User: How does a small protein grip a largely nonpolar surface that has exposed backbone groups and arginines at its edges? The target is the MGS-like domain of the carbamoyl phosphate synthase large chain from Leuconostoc citreum.

Target: IKVPQYGNVLFTVADADKAEAINLAKRFNNLGFALFATSGTGAHFAEQNLPVDILDKIAESDNNSVAALRSQRLQVVINTTQADDRAESDGRLIRNAAIENAVPLFTALDTVSAFLDVLESRSFTVNEMK

Starting minibinder: GRRVRRELRLENGVATVTVEDGEAVATVFPLPNPDDPDKIDLDVVVVNVLPDGEDDYESLLFVFDADDNLVYPFLPPEYDYEVRIIN

Predicted structure:
Amino acid sequence: IKVPQYGNVLFTVADADKAEAINLAKRFNNLGFALFATSGTGAHFAEQNLPVDILDKIAESDNNSVAALRSQRLQVVINTTQADDRAESDGRLIRNAAIENAVPLFTALDTVSAFLDVLESRSFTVNEMK
Amino acid sequence: GRRVRRELRLENGVATVTVEDGEAVATVFPLPNPDDPDKIDLDVVVVNVLPDGEDDYESLLFVFDADDNLVYPFLPPEYDYEVRIIN
């Protein structure tokens, strides 16, 4: 698994996390990642003028998050769940697909922030060394 | 909570994780040198842990340098997790 200069990151986060996810998504975008999201998260991103590609519910379309994971279109998955998400089957399927296909899965936004801190330190080095 | 023992093995850029209970998977995200993409400066290891009886993964982050030294562990504060680095 290699880190491309540009990659694809999927956000599918609980409502309580959507505001912080915006700030993290901007950081990914600044590093050259393309943003993907499920519809609820993507609508929130679009309200903030972030360019985002929407992936559909698994039952509704071949253009869904599990298909994207199975075809290695996604390099990072960010999925957070609320205490009452017992019924959301797409989240569980997305988590399992990420693991099965060796795609890094983050389930907490402070861990994502730490990951971005690391990437940003290397990105600064690239710009300075050119 | 209970301390659950986990071992993270890093060998030749490949990470494996073993757990006493549940499942865990390690994924390596290599960060190449910006001037030489064949040279890896850091390995970012994401460990996903699924304790027995749970259906939500927890994510742990470890960063290793080119000599496989641990330079950054990030463990969620609510998780009682012991990690042993082998190698």
């Amino acid at each position: 698994i290699k880190v491309p200069q540009y990659g694809n990151v999927l956000f599918t986060v609980a409502d309580a996390d959507k505001a912080e996810a915006i700030n993290l998504a901007k950081r990914f975008n600044n590093l050259g990642f393309a943003l993907f999201a499920t519809s609820g998260t993507g609508a929130h991103f679009a309200e903030q003028n972030l360019p985002v590609d929407i992936l559909d519910k698994i039952a509704e379309s071949d253009n869904n998050s599990v298909a994207a994971l199975r075809s290695q279109r996604l390099q990072v998955v960010i999925n957070t769940t609320q205490a009452d998400d017992r019924a959301e089957s797409d989240g569980r399927l997305i988590r399992n697909a990420a693991i099965e296909n060796a795609v890094p899965l983050f389930t907490a936004l402070d861990t994502v922030s730490a990951f971005l801190d690391v990437l940003e330190s290397r990105s600064f080095t690239v710009n300075e060394m050119k | 909570g209970r301390r659950v023992r986990r071992e993270l093995r890093l060998e030749n850029g490949v990470a494996t994780v073993t757990v006493e209970d549940g499942e865990a998977v390690a994924t390596v995200f290599p960060l190449p040198n910006p001037d030489d993409p064949d040279k890896i400066d850091l390995d970012v290891v994401v460990v996903n842990v699924l304790p027995d009886g749970e259906d939500d993964y927890e994510s742990l982050l470890f960063v290793f340098d080119a000599d496989d030294n641990l330079v950054y562990p990030f463990l969620p504060p609510e998780y009682d997790y012991e990690v042993r680095i082998i190698n």

Expert: It has to cover the nonpolar side chains while giving buried polar groups partners in place of water. All structures here are predicted, and the verdicts on binding are computed from them rather than measured. Each mutant carries replacements in the template, the best binder so far.

User: What happens with P34Y and S59Y? Binder Pro34 touches target Thr125 and Val126, while binder Ser59 lies against target Phe106 and hydrogen-bonds to Leu105 and Thr107.

Expert: This mutant is predicted to impair binding severely, and no reliable pose emerges. Tyrosine may be too bulky for the serine's niche, though either replacement could be responsible.

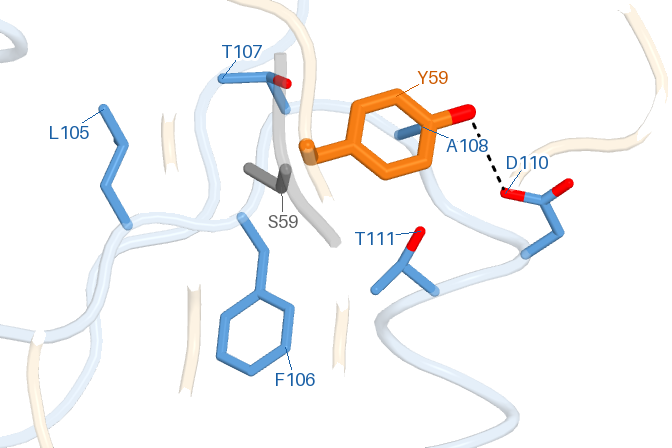
S59Y beside target Leu105, Phe106 and Thr107, with the old side chain gray, the new one orange and target residues blue. Dashes in these pictures mark polar contacts in a single prediction; the text counts only contacts that most of the models share.

User: And Y57L with L61Y? Binder Tyr57, in a loop, contacts target Arg95, Ile99, Leu105 and Thr107; binder Leu61, on strand 5, covers target Ala114 and Phe115.

Expert: The pair is predicted to impair binding greatly. Its placement is uncertain, so crowding of the target helix by the new tyrosine is only a guess.

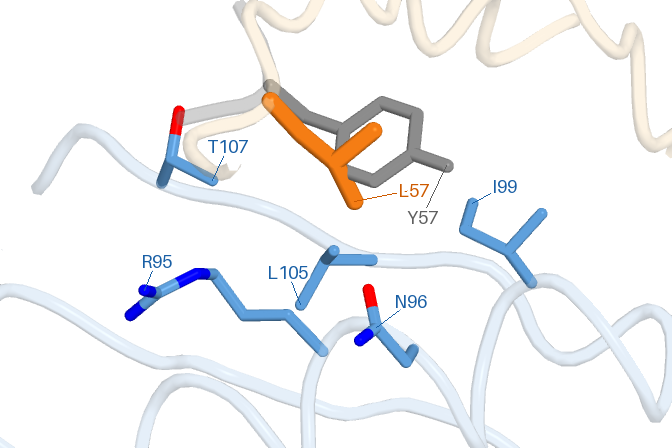
Y57L near target Arg95, Ile99 and Leu105.

User: Binder Pro30 touches target Ile1, and binder Asp55 grazes target Arg92 and Arg95. What about P30I with D55A?

Expert: These replacements are predicted to impair binding sharply, leaving no dependable pose. Losing proline might reshape strand 3, or losing the acid might weaken attraction to the arginines.

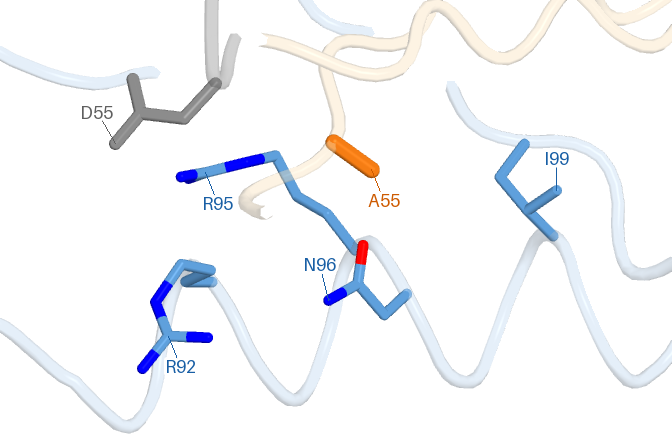
D55A near target Arg92 and Arg95, with the mutant laid onto the template's pose.

User: How do N48K and E58L fare? Binder Asn48, on strand 4, meets target Ile99 and Leu105, hydrogen-bonding to the latter's backbone; binder Glu58 skims target Thr107.

Expert: They are predicted to impair binding heavily. No trustworthy complex is modelled, but lysine's charge could be costly among nonpolar neighbors.

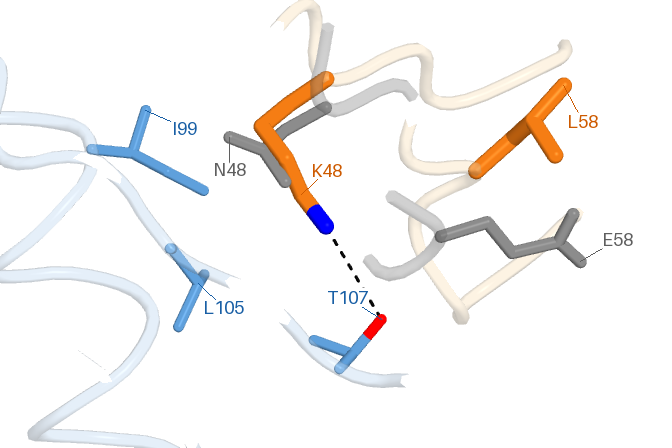
N48K and E58L with target Ile99, Leu105 and Thr107.

User: Take V28F and D35M. Binder Val28 has no regular partner, and binder Asp35 rests on target Met129.

Expert: Predicted binding is about the same, so the template stays. The phenylalanine only brushes target Pro104, the methionine makes no lasting contact, and binder Thr27 gains target Val103. The Met129 contact seems dispensable.

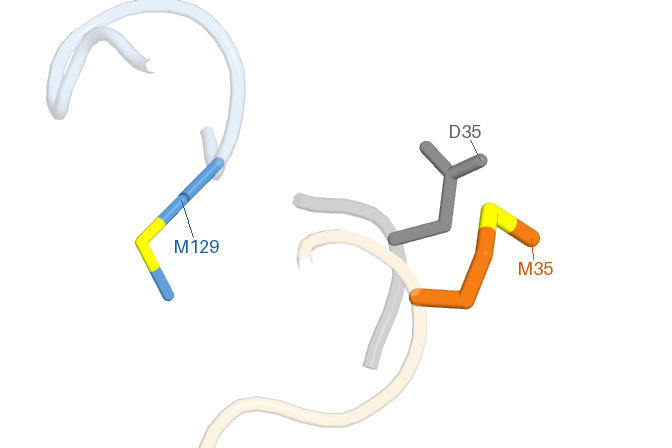
D35M with target Met129.

User: What of N48Y and L61N, where the old residues meet target Ile99 and Leu105, and Ala114 and Phe115, respectively?

Expert: Together they are predicted to impair binding badly, with no reliable pose. One removes a hydrogen-bonding amide and the other a nonpolar cover; both losses may matter.

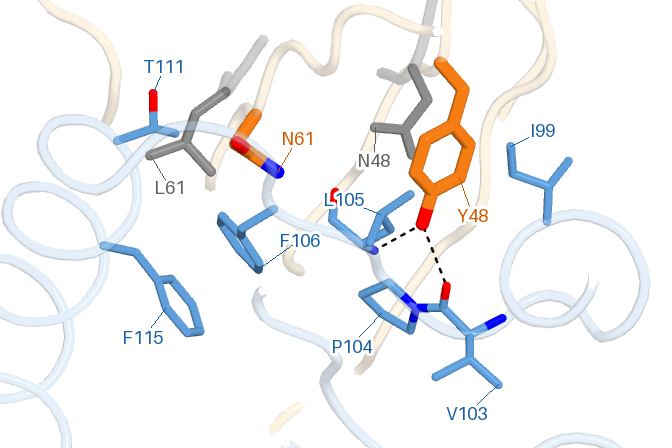
N48Y and L61N with target Ile99, Leu105 and Phe115.

User: Binder Asp56 forms a salt bridge with target Arg95, and binder Tyr72 touches target Ala114. What do D56S and Y72F do?

Expert: They leave predicted binding essentially unchanged and are not kept. Serine loses the bridge, while phenylalanine still reaches Ala114, suggesting that neither the bridge nor the tyrosine hydroxyl is essential.

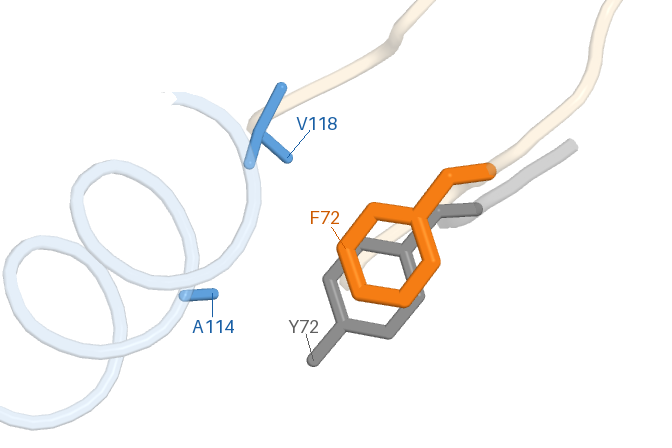
Y72F beside target Ala114 and Val118.

User: Consider P30L, at the contact with target Ile1, and N48W, facing target Ile99 and Leu105.

Expert: This mutant is predicted to impair binding. Leucine loses Ile1; tryptophan keeps both neighbors but not the backbone hydrogen bond. The binder shifts, perhaps to accommodate the ring, and its Asp56 salt bridge and Ser59 bond to target Leu105 disappear.

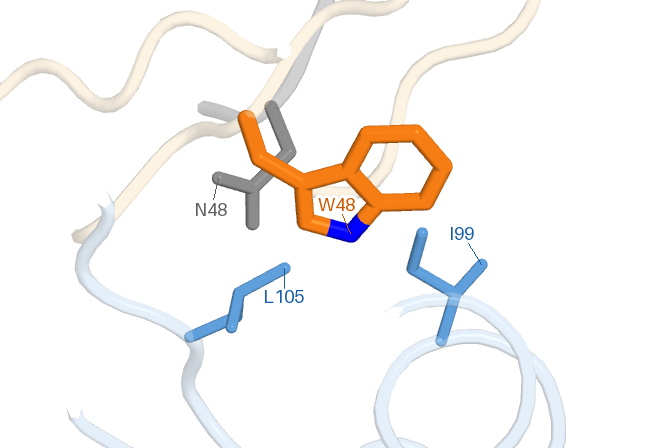
N48W with target Ile99 and Leu105.

User: And T27W with N48Y? Binder Thr27 sits against target Ala102 and Pro104, near where binder Asn48 bonds to target Leu105.

Expert: The combination is predicted to impair binding drastically. Two large rings may overfill this stretch, though the pose is too uncertain to tell.

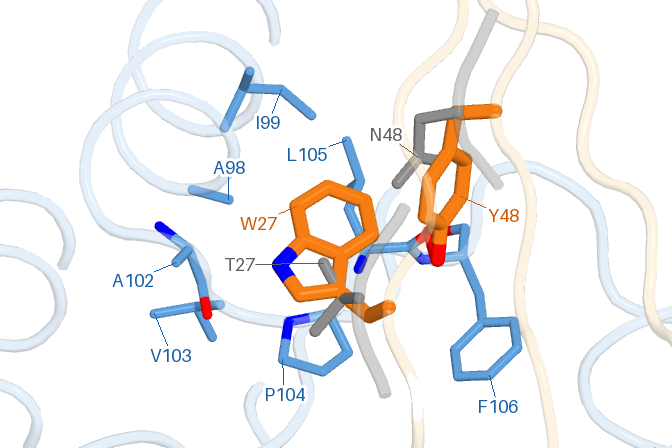
T27W and N48Y with target Ala102, Pro104 and Leu105.

User: N48F and Y57S change two residues that both touch target Ile99 and Leu105. What follows?

Expert: Little change in binding is predicted, and the template stands. Phenylalanine contacts target Ile99, Leu105 and Thr107, and the new serine hydrogen-bonds to Thr107. The binder's Asp56 bridge is lost, and its Ser59 trades a bond to target Leu105 for one to Thr111. A ring can therefore fit at position 48, possibly because its neighbor shrinks.

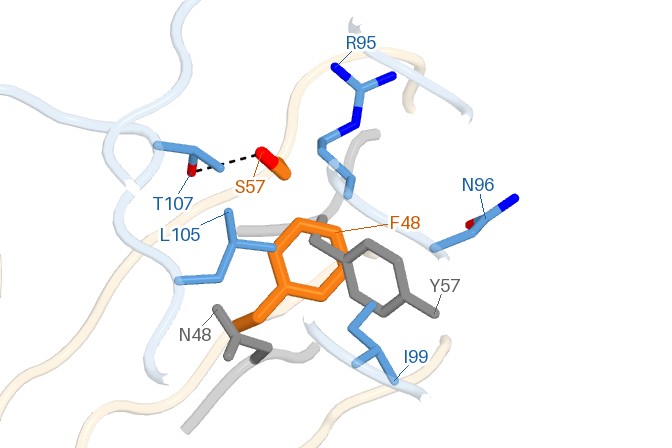
N48F and Y57S with target Ile99, Leu105 and Thr107.

User: What about D35T, at the target Met129 contact, with Y57W, where tyrosine lies on target Arg95, Ile99 and Leu105?

Expert: Predicted binding holds roughly level, and neither is adopted. Threonine loses Met129, and binder Ser59 slips off target Phe106. Tryptophan retains Ile99, Leu105 and a main-chain bond to target Thr107, apparently doing most of tyrosine's job.

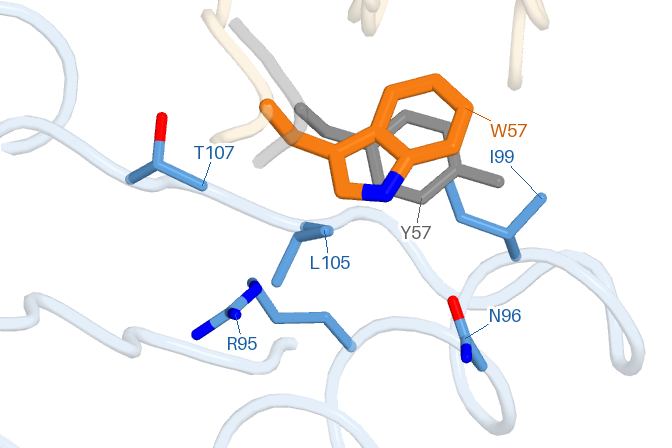
Y57W near target Ile99, Leu105 and Thr107.

User: On strand 4, binder Val44 touches target Phe115, while binder Leu50 has no consistent partner. How does V44F with L50R compare?

Expert: It is predicted to improve binding and becomes the template. The phenylalanine spans target Phe115, Val118 and Leu119, whereas the arginine just grazes target Asn96. Binder Thr27 and Leu31 gain target Val103 and Tyr6, respectively. Fuller coverage of the nonpolar helix is a plausible cause, although the replacements are not separated.

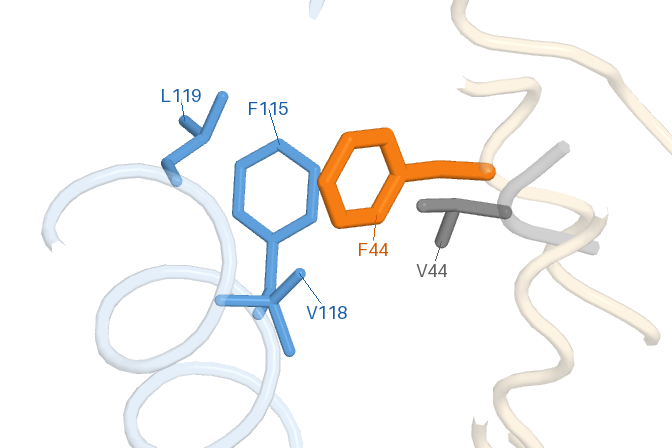
V44F with target Phe115, Val118 and Leu119.

User: What about L61Y and F74R? Binder Leu61 covers target Ala114 and Phe115; binder Phe74, on strand 6, covers target Asp110, Thr111 and Ala114.

Expert: Against the new template, they are predicted to impair binding severely. Tyrosine meets Thr111 and Ala114 but misses Phe115, arginine finds no stable partner, and binder Phe44 exchanges target Leu119 for Phe106. Packing along the helix probably suffers.

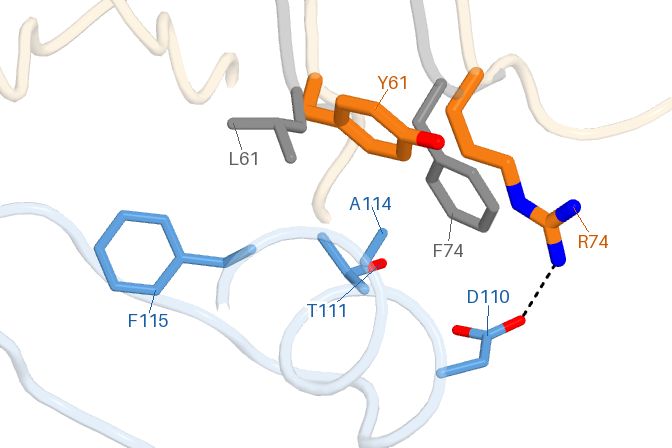
L61Y and F74R with target Asp110, Thr111, Ala114 and Phe115.

User: Suppose L61Y, at that same helix contact, comes with E58K, where glutamate hardly reaches target Thr107.

Expert: This too is predicted to impair binding greatly. Lysine stays as marginal as glutamate, while tyrosine again misses target Phe115 and binder Phe44 again loses target Leu119. The repetition casts suspicion on L61Y without isolating it.

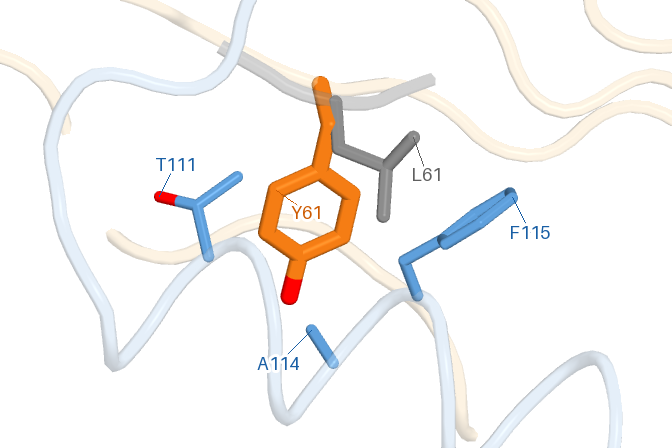
L61Y with target Thr111, Ala114 and Phe115.

User: And F29I with S59H? Binder Phe29 now contacts target Tyr6, Phe33, Val76 and Phe115; binder Ser59 bonds to the backbone of target Leu105 and Thr107.

Expert: The mutant is predicted to impair binding sharply. Isoleucine reaches only target Pro104 and Phe115. Histidine bonds to target Thr107 and Thr111, but not Leu105. Its new contacts presumably cannot offset the lost aromatic packing, or its own bulk.

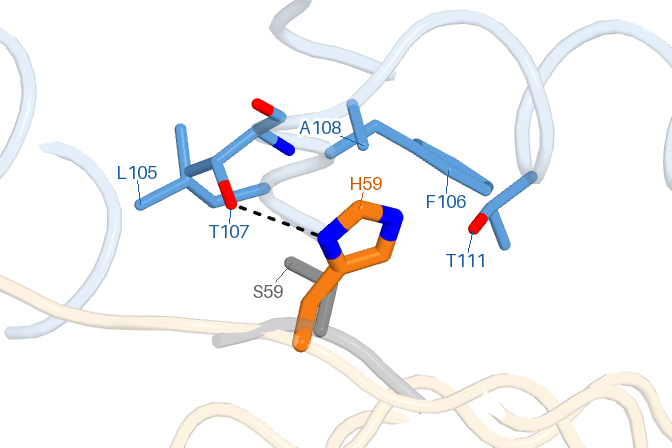
S59H among target Leu105, Phe106, Thr107 and Thr111.

User: Binder Arg6, on strand 1, and Asn33, in a loop, make no sustained target contact. What do R6L and N33D do?

Expert: They are predicted to improve binding greatly, and both enter the template. Neither new residue engages the target, and although binder Tyr72 picks up target Ala114, the contacts do not explain so large a gain.

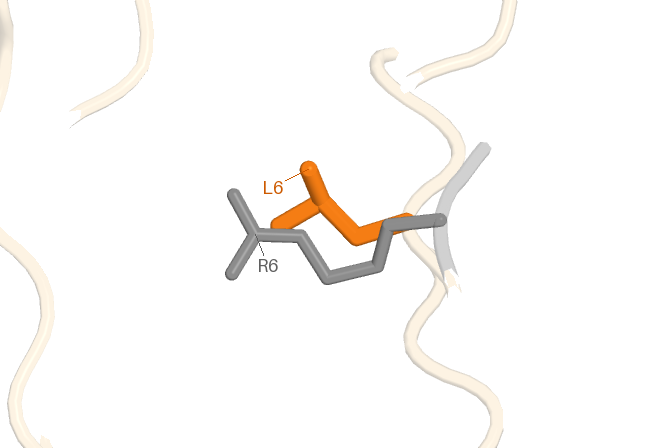
R6L, with no target residue close enough to be drawn.

User: What happens with Y57V and L61R? Binder Tyr57 here touches target Ile99 and bonds through its backbone to Thr107; binder Leu61 still covers target Ala114 and Phe115.

Expert: The pair is predicted to impair binding heavily. In a shifted pose, valine contacts target Arg95, Asn96, Ile99 and Leu105 but lacks the Thr107 bond. Arginine bonds to target Thr111 and leaves Ala114 and Phe115, probably a poor trade for nonpolar packing.

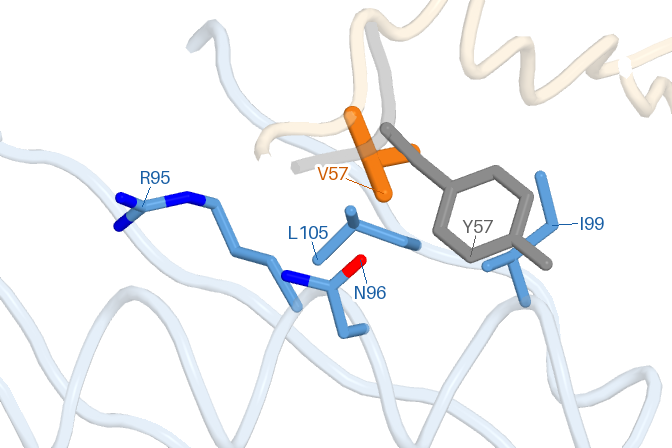
Y57V near target Arg95, Ile99 and Leu105, with the old binder laid onto the new pose.

User: Which design is best overall, and what does this target want?

Expert: The best carries R6L, N33D, V44F and L50R, and is predicted to bind far better than the start.

Its sequence: GRRVRLELRLENGVATVTVEDGEAVATVFPLPDPDDPDKIDLDFVVVNVRPDGEDDYESLLFVFDADDNLVYPFLPPEYDYEVRIIN

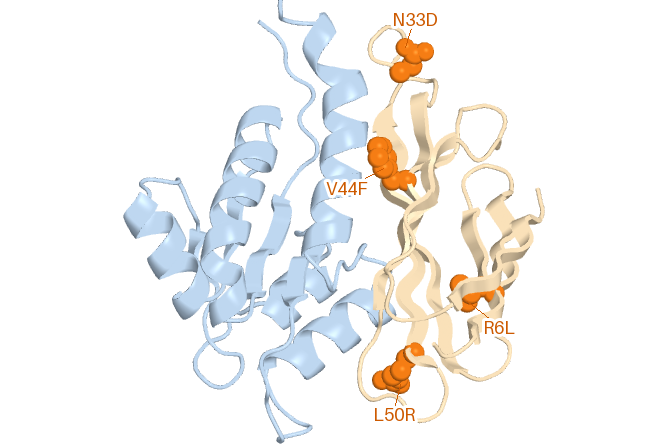
The final complex, with the target pale blue, the binder pale orange and side chains that differ from the start as orange spheres.

The predictions favor a nonpolar sheet face over target Ala114, Phe115, Val118 and Leu119, with phenylalanines at binder positions 29, 44 and 74 and leucines at 31 and 61. Alongside it, they favor a small hydrogen-bonding residue, binder Ser59, against the backbone of target Leu105 and Thr107. Binder Asn48 suits that backbone too, though phenylalanine is tolerated there when paired with Ser57.

At the rim, binder Asp41 and Asp56 pair with target Arg122 and Arg95, but the second bridge appears optional, and binder positions 35 and 57 accept some variation. Binder Leu6 and Asp33 are favored together for unclear reasons. Since replacements come in pairs, the warnings are tentative: avoid bulk at binder position 59, tyrosine or strongly polar side chains at 61, and loss of the rings at 29 and 74.